Substitutions in a nanobody against a Clostridium rhodanese homology domain

The target was the rhodanese homology domain from Clostridium.

Target sequence: MNSLTSDEMTIKADDLDKLIDKINLIDIREDYEYDEGHVKGAKNIPMNDLIQEPEEYLDINEKYYIICHSGRRSDFTCRILRDAGYNVVDVLYGTEGYPGDLEIE

Starting nanobody, numbered sequentially along the chain: QVQLVESGGGLVQPRGSLRLSCAASGFVSSIFEISWYRQAPGKEREMVSTILIRGNFTNYSDSVKGRFTISRDNAKNTVYLHMNSLKPEDTAVYYCNAQTDYEDPWGQGTQVTVSS

Here is the predicted structure of the unmutated complex.
């Protein structure tokens, strides 16, 4: 039942569809992974770019959901971003664990 | 699978230097991050330094900042820990750890001993 106002640090990929139209979803995979298929509405910002210059991509006052392939890159990334003061939710199990259709751009 | 092999440990005098190596083999393209950890007798394993395999991100624990430098040679699939100004409290088994999409392999460890 936790929604957009939740302080949750994580959400399972298979729970993501309940929120998909209401969240800022960031896919931190490499561009070729994103191009092969991604969750609807996700913006691609590769992990190394996001970690090095988070202020170029993120508003400190906004909440972001971070997704990768399996959940491991997003776990690492969220730890760093939280230490820098950003409000981020780690999407567990990544696109691999996402049950819906993936978009191709 | 990914395998990690540490080397370069040994006995060194205080204020001395050592270079540790972490050589990765196997499914190395899946690695996104390598870290050095250390564990002294009777203590918990602690992070020493972290490096991303792509980009320029590195991180250090406060206890080693300014004395240790982490670097990588992607052509050799090897990460280095350059340890300078060594102190007796740096004595520990040093382990490398990798993060991949599916597993977090550890190396066997290499002993660093700083004599008093």
């Amino acid at each position: 039942m936790n929604s957009l106002t939740s302080d949750e640090m994580t959400i399972k990929a298979d729970d993501l569809d309940k929120l998909i139209d209401k969240i800022n979803l960031i896919d931190i995979r490499e561009d070729y992974e994103y191009d092969e298929g991604h969750v609807k509405g996700a913006k691609n910002i590769p992990m190394n770019d996001l970690i090095q210059e988070p202020e170029e991509y993120l508003d400190i006052n906004e909440k972001y959901y971070i997704i990768c392939h399996s959940g491991r890159r997003s776990d690492f990334t969220c730890r760093i971003l939280r230490d820098a003061g950003y409000n981020v939710v780690d999407v567990l199990y990544g696109t691999e664990g996402y049950p819906g259709d993936l978009e191709i751009e | 699978q990914v395998q990690l092999v540490e080397s370069g440990g040994g006995l060194v005098q205080p204020r001395g230097s050592l270079r540790l190596s972490c050589a990765a083999s196997g499914f190395v393209s899946s690695i996104f991050e390598i870290s050095w950890y250390r564990q002294a007798p009777g203590k918990e394993r602690e992070m020493v330094s972290t490096i991303l395999i792509r980009g320029n991100f590195t991180n250090y624990s406060d206890s080693v900042k300014g004395r240790f430098t982490i670097s990588r040679d992607n052509a050799k699939n090897t990460v280095y820990l350059h340890m300078n100004s060594l102190k007796p409290e740096d004595t520990a088994v040093y382990y490398c750890n990798a993060q991949t999409d599916y597993e977090d392999p550890w190396g066997q460890g290499t002993q660093v001993t700083v004599s008093s």

All structures and effects on binding were computed rather than measured, and they may be mistaken.

1. As a result of Phe32Tyr in the binder's CDR1, predicted affinity decreased sharply. In the starting design, which served as the first reference, Phe32 lay against the target's Met47, Arg72, Arg73 and Phe76. With tyrosine, the complex could not be modelled reliably, so there were no new contacts to compare. The added hydroxyl may have found neither room nor a hydrogen-bond partner, and Phe32 was kept.

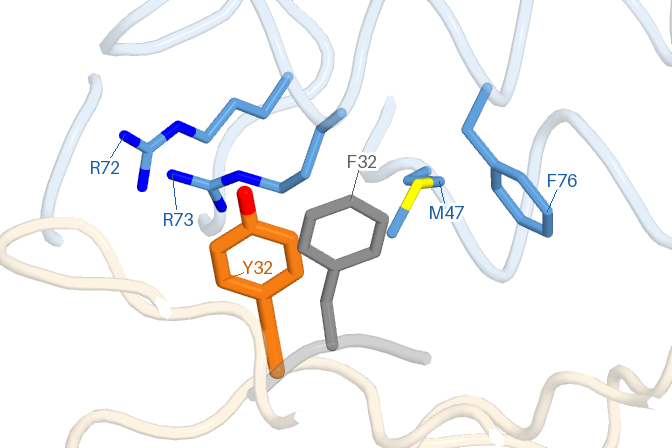
Phe32Tyr, with the old side chain in gray, the new one in orange, and target residues Met47, Arg72, Arg73 and Phe76 in blue. Each close-up shows one of several predicted models, with close polar atoms joined by dashes; only those that persist from model to model count as bonds in the text.

2. With Glu33Val made in the binder's CDR1, binding was predicted to be greatly improved. Both side chains touched the target's Phe76, so the likely gain came from replacing a charged group, which is costly to shield from water, with a small hydrocarbon beside an aromatic ring. The gain came even though binder Arg54 lost its salt bridge to target Glu30. This design became the reference.

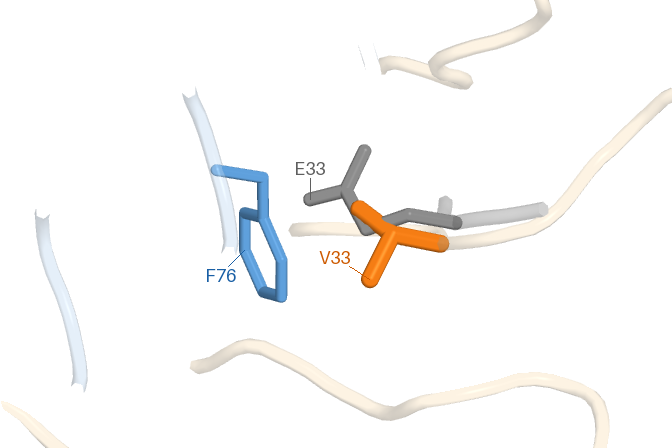
Glu33Val beside the target's Phe76.

3. Thr50Phe in CDR2 was, relative to the reference, computed to be beneficial for binding. Threonine had reached only the target's Phe76, whereas phenylalanine also reached Ile80, a helical turn away, and plausibly covered more nonpolar surface. Nearby, binder Leu52 left Phe76, Asn56 lost a backbone hydrogen bond to target Gln52, Phe57 traded Ile80 for Gln52, and Arg54 came against target Glu30. The new reference carried Val33 and Phe50.

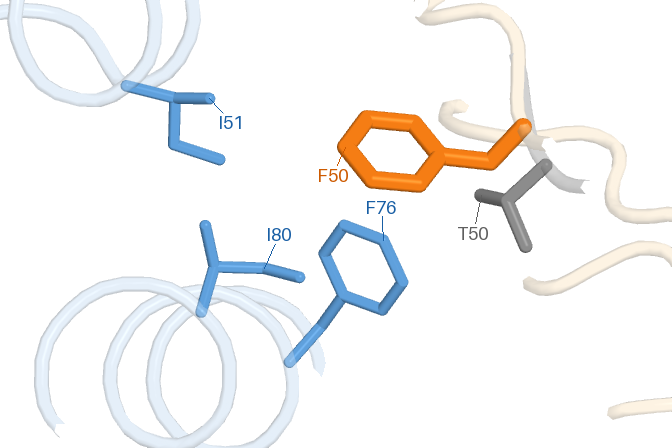
Thr50Phe with the target's Ile51, Phe76 and Ile80.

4. For the Phe32Trp design, modelled binding deteriorated. The larger CDR1 ring kept the target's Met47 and Arg73 but lost Arg72 and Phe76, which suggested that an indole could not settle where the phenyl ring had. New contacts from binder Phe50 to target Ile51 and from binder Gln99 to target Phe76 did not compensate, and the reference stood.

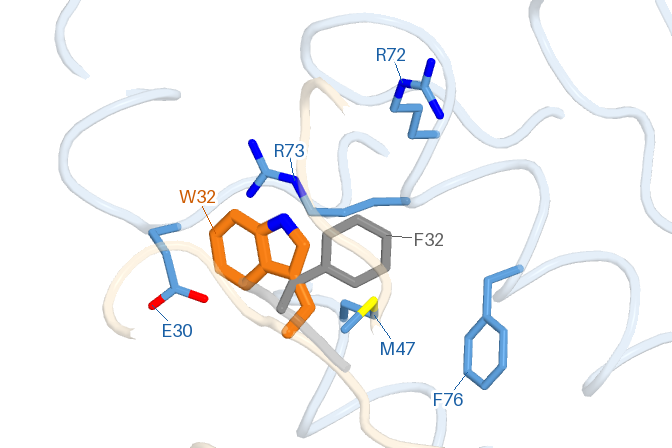
Phe32Trp with the target's Glu30, Met47, Arg72, Arg73 and Phe76.

5. After Phe57Ile in CDR2, predicted affinity held at about the same level. Phenylalanine had rested on the target's Ile51 and Gln52, while isoleucine rested on Asn48 and Gln52. One patch of contact apparently stood in for another, so an aromatic ring seemed unnecessary here. The substitution was not carried forward.

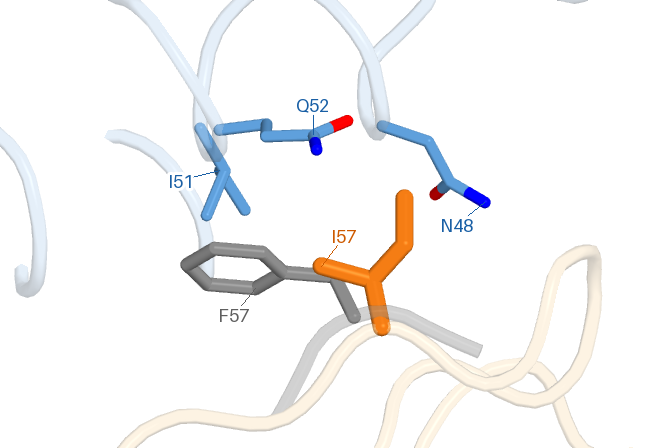
Phe57Ile with the target's Asn48, Ile51 and Gln52.

6. When Arg54His was made in CDR2, expected binding was essentially untouched. In the reference, arginine lay along the target's Glu30, formed a salt bridge with it, and made a backbone hydrogen bond to target Asn48. Histidine merely leaned against Glu30. The lost polar interactions may have been worth little, as is common where water competes for them. Arg54 stayed.

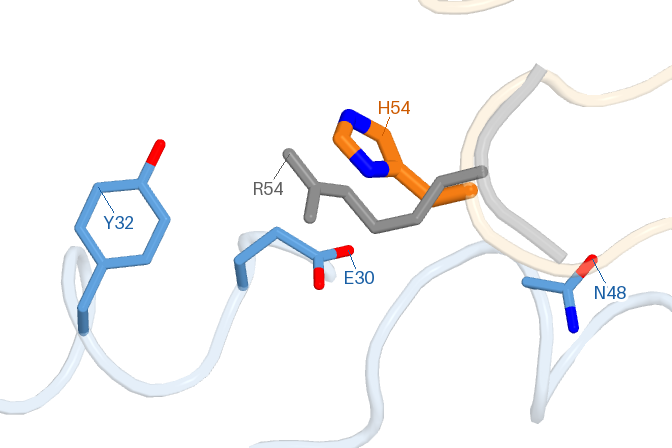
Arg54His with the target's Glu30, Tyr32 and Asn48.

7. Asp101Ser in CDR3 was predicted to be strongly detrimental relative to the reference. Although it sat near the like charge of the target's Glu33, the aspartate had touched target His69, made backbone hydrogen bonds to Ser70 and Arg72, and formed a salt bridge with Arg73. Serine only grazed Ser70, Arg72 and Arg73. Binder Phe32 also lost Arg72 and Phe76, and binder Tyr102 lost its hydrogen bond to His69, while the binder's Met47 and Gln99 gained contact with target Phe76. The carboxylate probably anchored the loop against this basic patch, and it was retained.

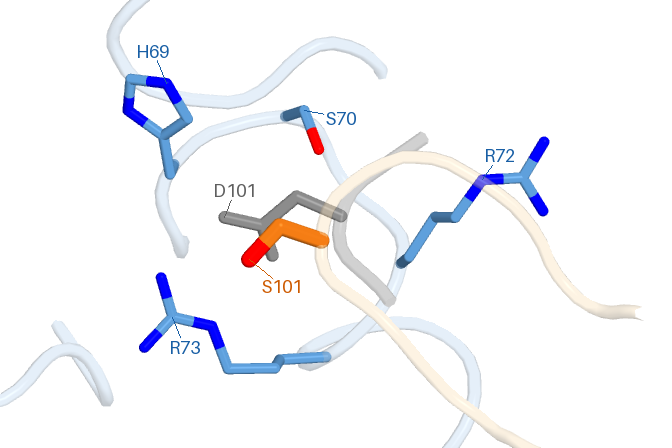
Asp101Ser with the target's His69, Ser70, Arg72 and Arg73.

8. For the Phe32Leu design, computed binding deteriorated badly. Leucine kept the target's Met47 but no longer reached Arg72, Arg73 or Phe76. The binder's Met47, Phe50 and Leu52 gained contacts, but its Arg54 slipped off target Glu30, and its Asp101 and Tyr102 lost hydrogen bonds to target Arg72 and His69, respectively. Taken with tyrosine and tryptophan, this suggested that hydrophobicity alone was insufficient and that the site suited the size and flat shape of a plain phenyl ring. The reference was unchanged.

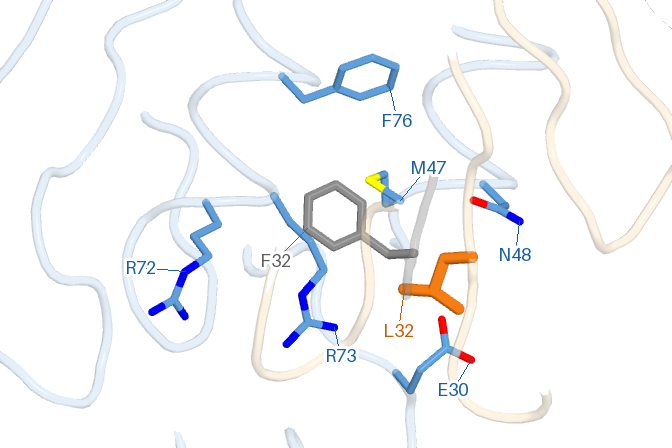
Phe32Leu with the target's Glu30, Met47, Asn48, Arg72, Arg73 and Phe76.

9. As a result of Gln99Val in CDR3, predicted affinity increased. Glutamine had only brushed the target's Phe76, whereas valine sat against both Phe76 and Arg72. Binder Val33 gained target Met47, the binder's own framework Met47 gained Phe76, and binder Phe50 gained target Ile51, although binder Phe32 was left touching only Arg73. Exchanging a polar amide for a compact nonpolar group seemed to let the surface around Phe76 repack favorably. Val99 joined Val33 and Phe50 in the reference.

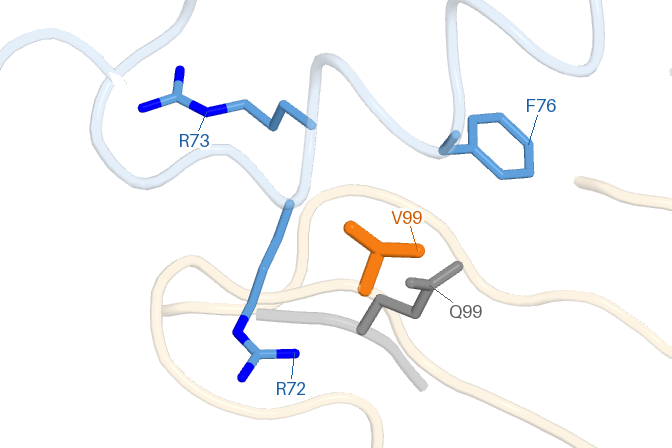
Gln99Val with the target's Arg72, Arg73 and Phe76.

10. With Val33Phe made in CDR1, binding was expected to be severely compromised. The ring touched the same target residues as valine, Met47 and Phe76, but binder Leu52 lost target Ile51 and binder Val99 lost Phe76. The extra bulk probably held its neighbors away from the target. Since valine had also outperformed glutamate, the position appeared to favor a side chain both small and nonpolar, and Val33 was kept.

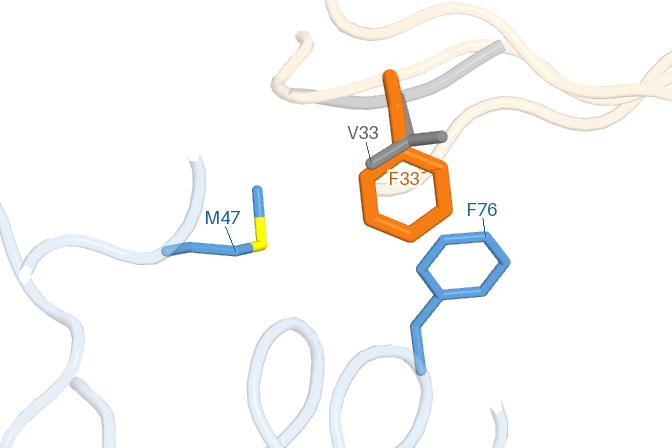
Val33Phe with the target's Met47 and Phe76.

11. Tyr102Trp in CDR3 was, relative to the reference, modelled as roughly neutral for binding. Tryptophan gave up tyrosine's hydrogen bond to the target's His69 and preserved the backbone hydrogen bond to Arg72. The bond to His69 therefore seemed to contribute little by itself. The reference retained tyrosine.

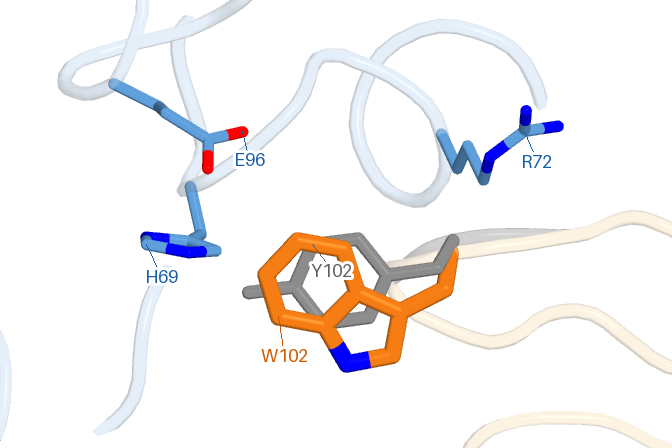
Tyr102Trp with the target's His69, Arg72 and Glu96.

12. For the Tyr102Asp design, predicted binding persisted almost unchanged. Aspartate lost the hydrogen bonds to both His69 and Arg72 of the target and made only glancing contact with Arg72. The contacts did not explain why this cost so little, though a negative charge near the arginine might have offset the loss. The substitution was not adopted.

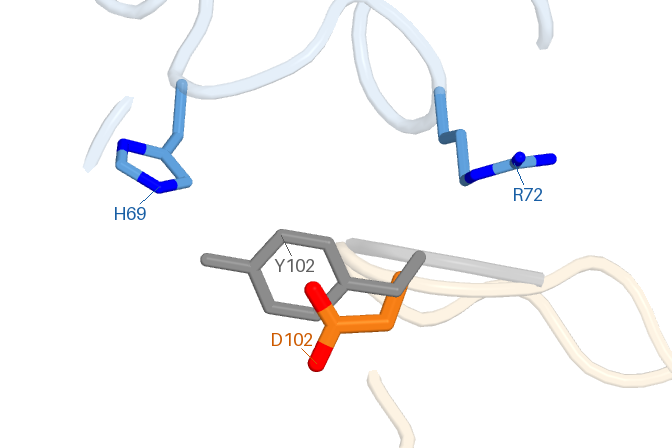
Tyr102Asp with the target's His69 and Arg72.

13. After Phe57Ile, now made in the reference containing Val99, computed affinity again held. As before, isoleucine exchanged the target's Ile51 for Asn48 and kept Gln52. Binder Arg54 also gained a salt bridge to target Glu30 with no net benefit, consistent with that pairing mattering little. Phe57 remained.

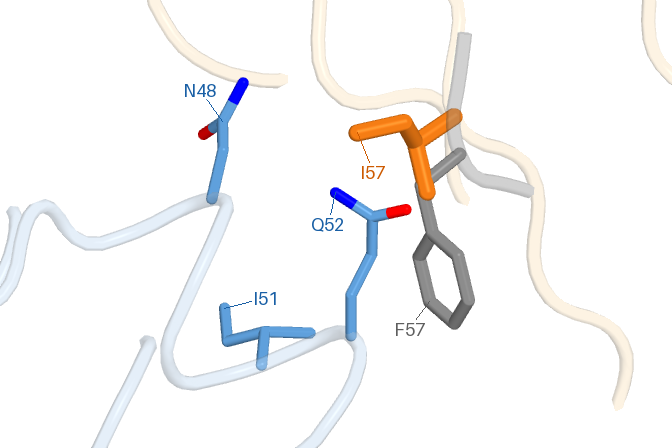
Phe57Ile shown with target residues Asn48, Ile51 and Gln52.

14. When Phe50Met was made in CDR2, modelled binding was heavily compromised. Phenylalanine had spanned the target's Ile51, Phe76 and Ile80. Methionine touched only Phe76, as threonine once had, and the binder's Met47 lost its own contact with that ring. A broad, rigid side chain apparently bridged this hydrophobic patch in a way that a slender, flexible one could not. The reference kept Phe50.

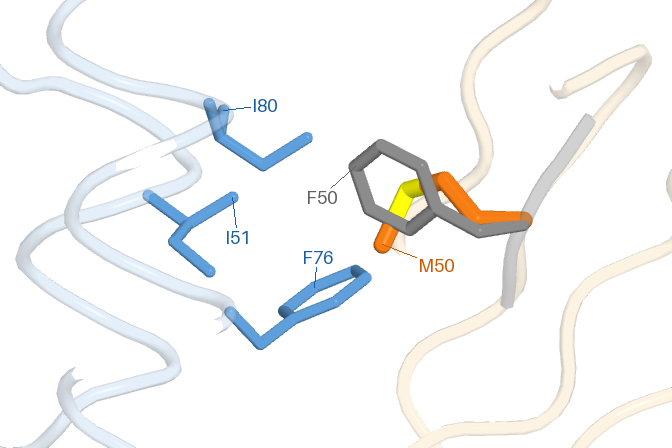
Phe50Met with the target's Ile51, Phe76 and Ile80.

15. Asp104Pro in CDR3 was predicted to be about neutral relative to the reference. Aspartate had formed a salt bridge with the target's Arg72 but also sat near its negatively charged Asp75, and proline made no lasting contact. Binder Glu103 came against Arg72, while binder Tyr102 lost its hydrogen bond to target His69. Removing an attraction and a repulsion together may have left the balance even. Asp104 was left in place.

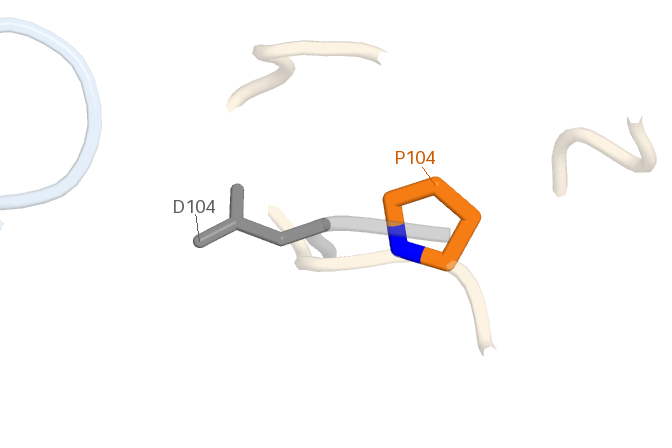
Asp104Pro, with the old binder laid onto the new pose and no target residue close enough to be drawn.

16. For the Leu52Asn design, expected binding deteriorated greatly. This CDR2 leucine had nestled against the target's Asn48 and Ile51. Asparagine kept only Asn48, and binder Arg54 lost its backbone hydrogen bond to that residue. Because leucine and asparagine are similar in shape, the likely cause was a polar amide placed where Ile51 offered a hydrocarbon surface. The substitution was discarded.

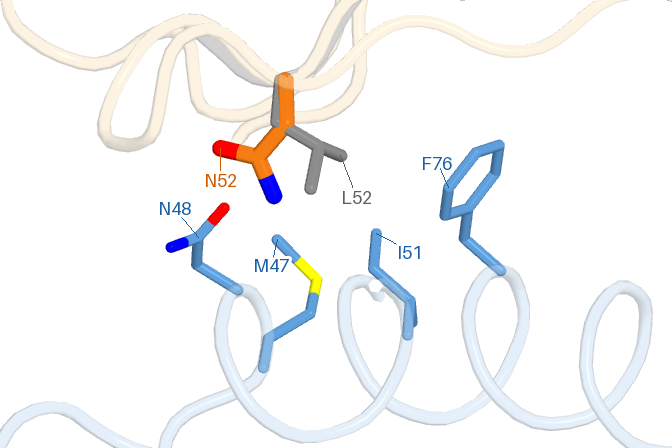
Leu52Asn with the target's Met47, Asn48, Ile51 and Phe76.

The best overall was design 9, which combined Glu33Val, Thr50Phe and Gln99Val. It was predicted to bind far better than the starting nanobody, and its interface was modelled with confidence.

Final sequence: QVQLVESGGGLVQPRGSLRLSCAASGFVSSIFVISWYRQAPGKEREMVSFILIRGNFTNYSDSVKGRFTISRDNAKNTVYLHMNSLKPEDTAVYYCNAVTDYEDPWGQGTQVTVSS

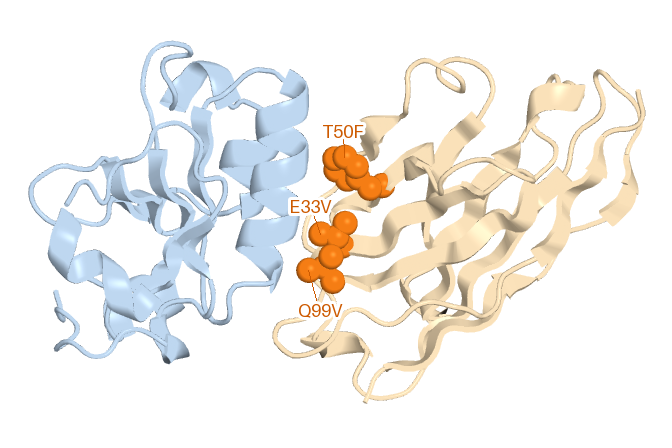
The whole final complex, with the target in pale blue, the binder in pale orange, and the side chains that differ from the start as orange spheres.

The predictions favored a closely fitted nonpolar surface over the target's Phe76 and the nearby Met47, Ile51 and Ile80. On the binder, that meant compact valines at 33 and 99, a broad aromatic ring at 50 and a hydrophobic leucine at 52. Phenylalanine was preferred at binder position 32, although its alternatives were all tried before Val99 altered its contacts. Beside this surface, the predictions favored binder Asp101 as a polar anchor against the target's His69, Ser70, Arg72 and Arg73.

Binder positions 54, 57, 102 and 104 tolerated the substitutions tried, even where a salt bridge or hydrogen bond was lost. The choices to avoid in the binder, according to the predictions, were charge or bulk at 33, polar amides at 52 and 99, smaller or more flexible side chains at 50, a change of size or polarity at 32, and loss of the carboxylate at 101.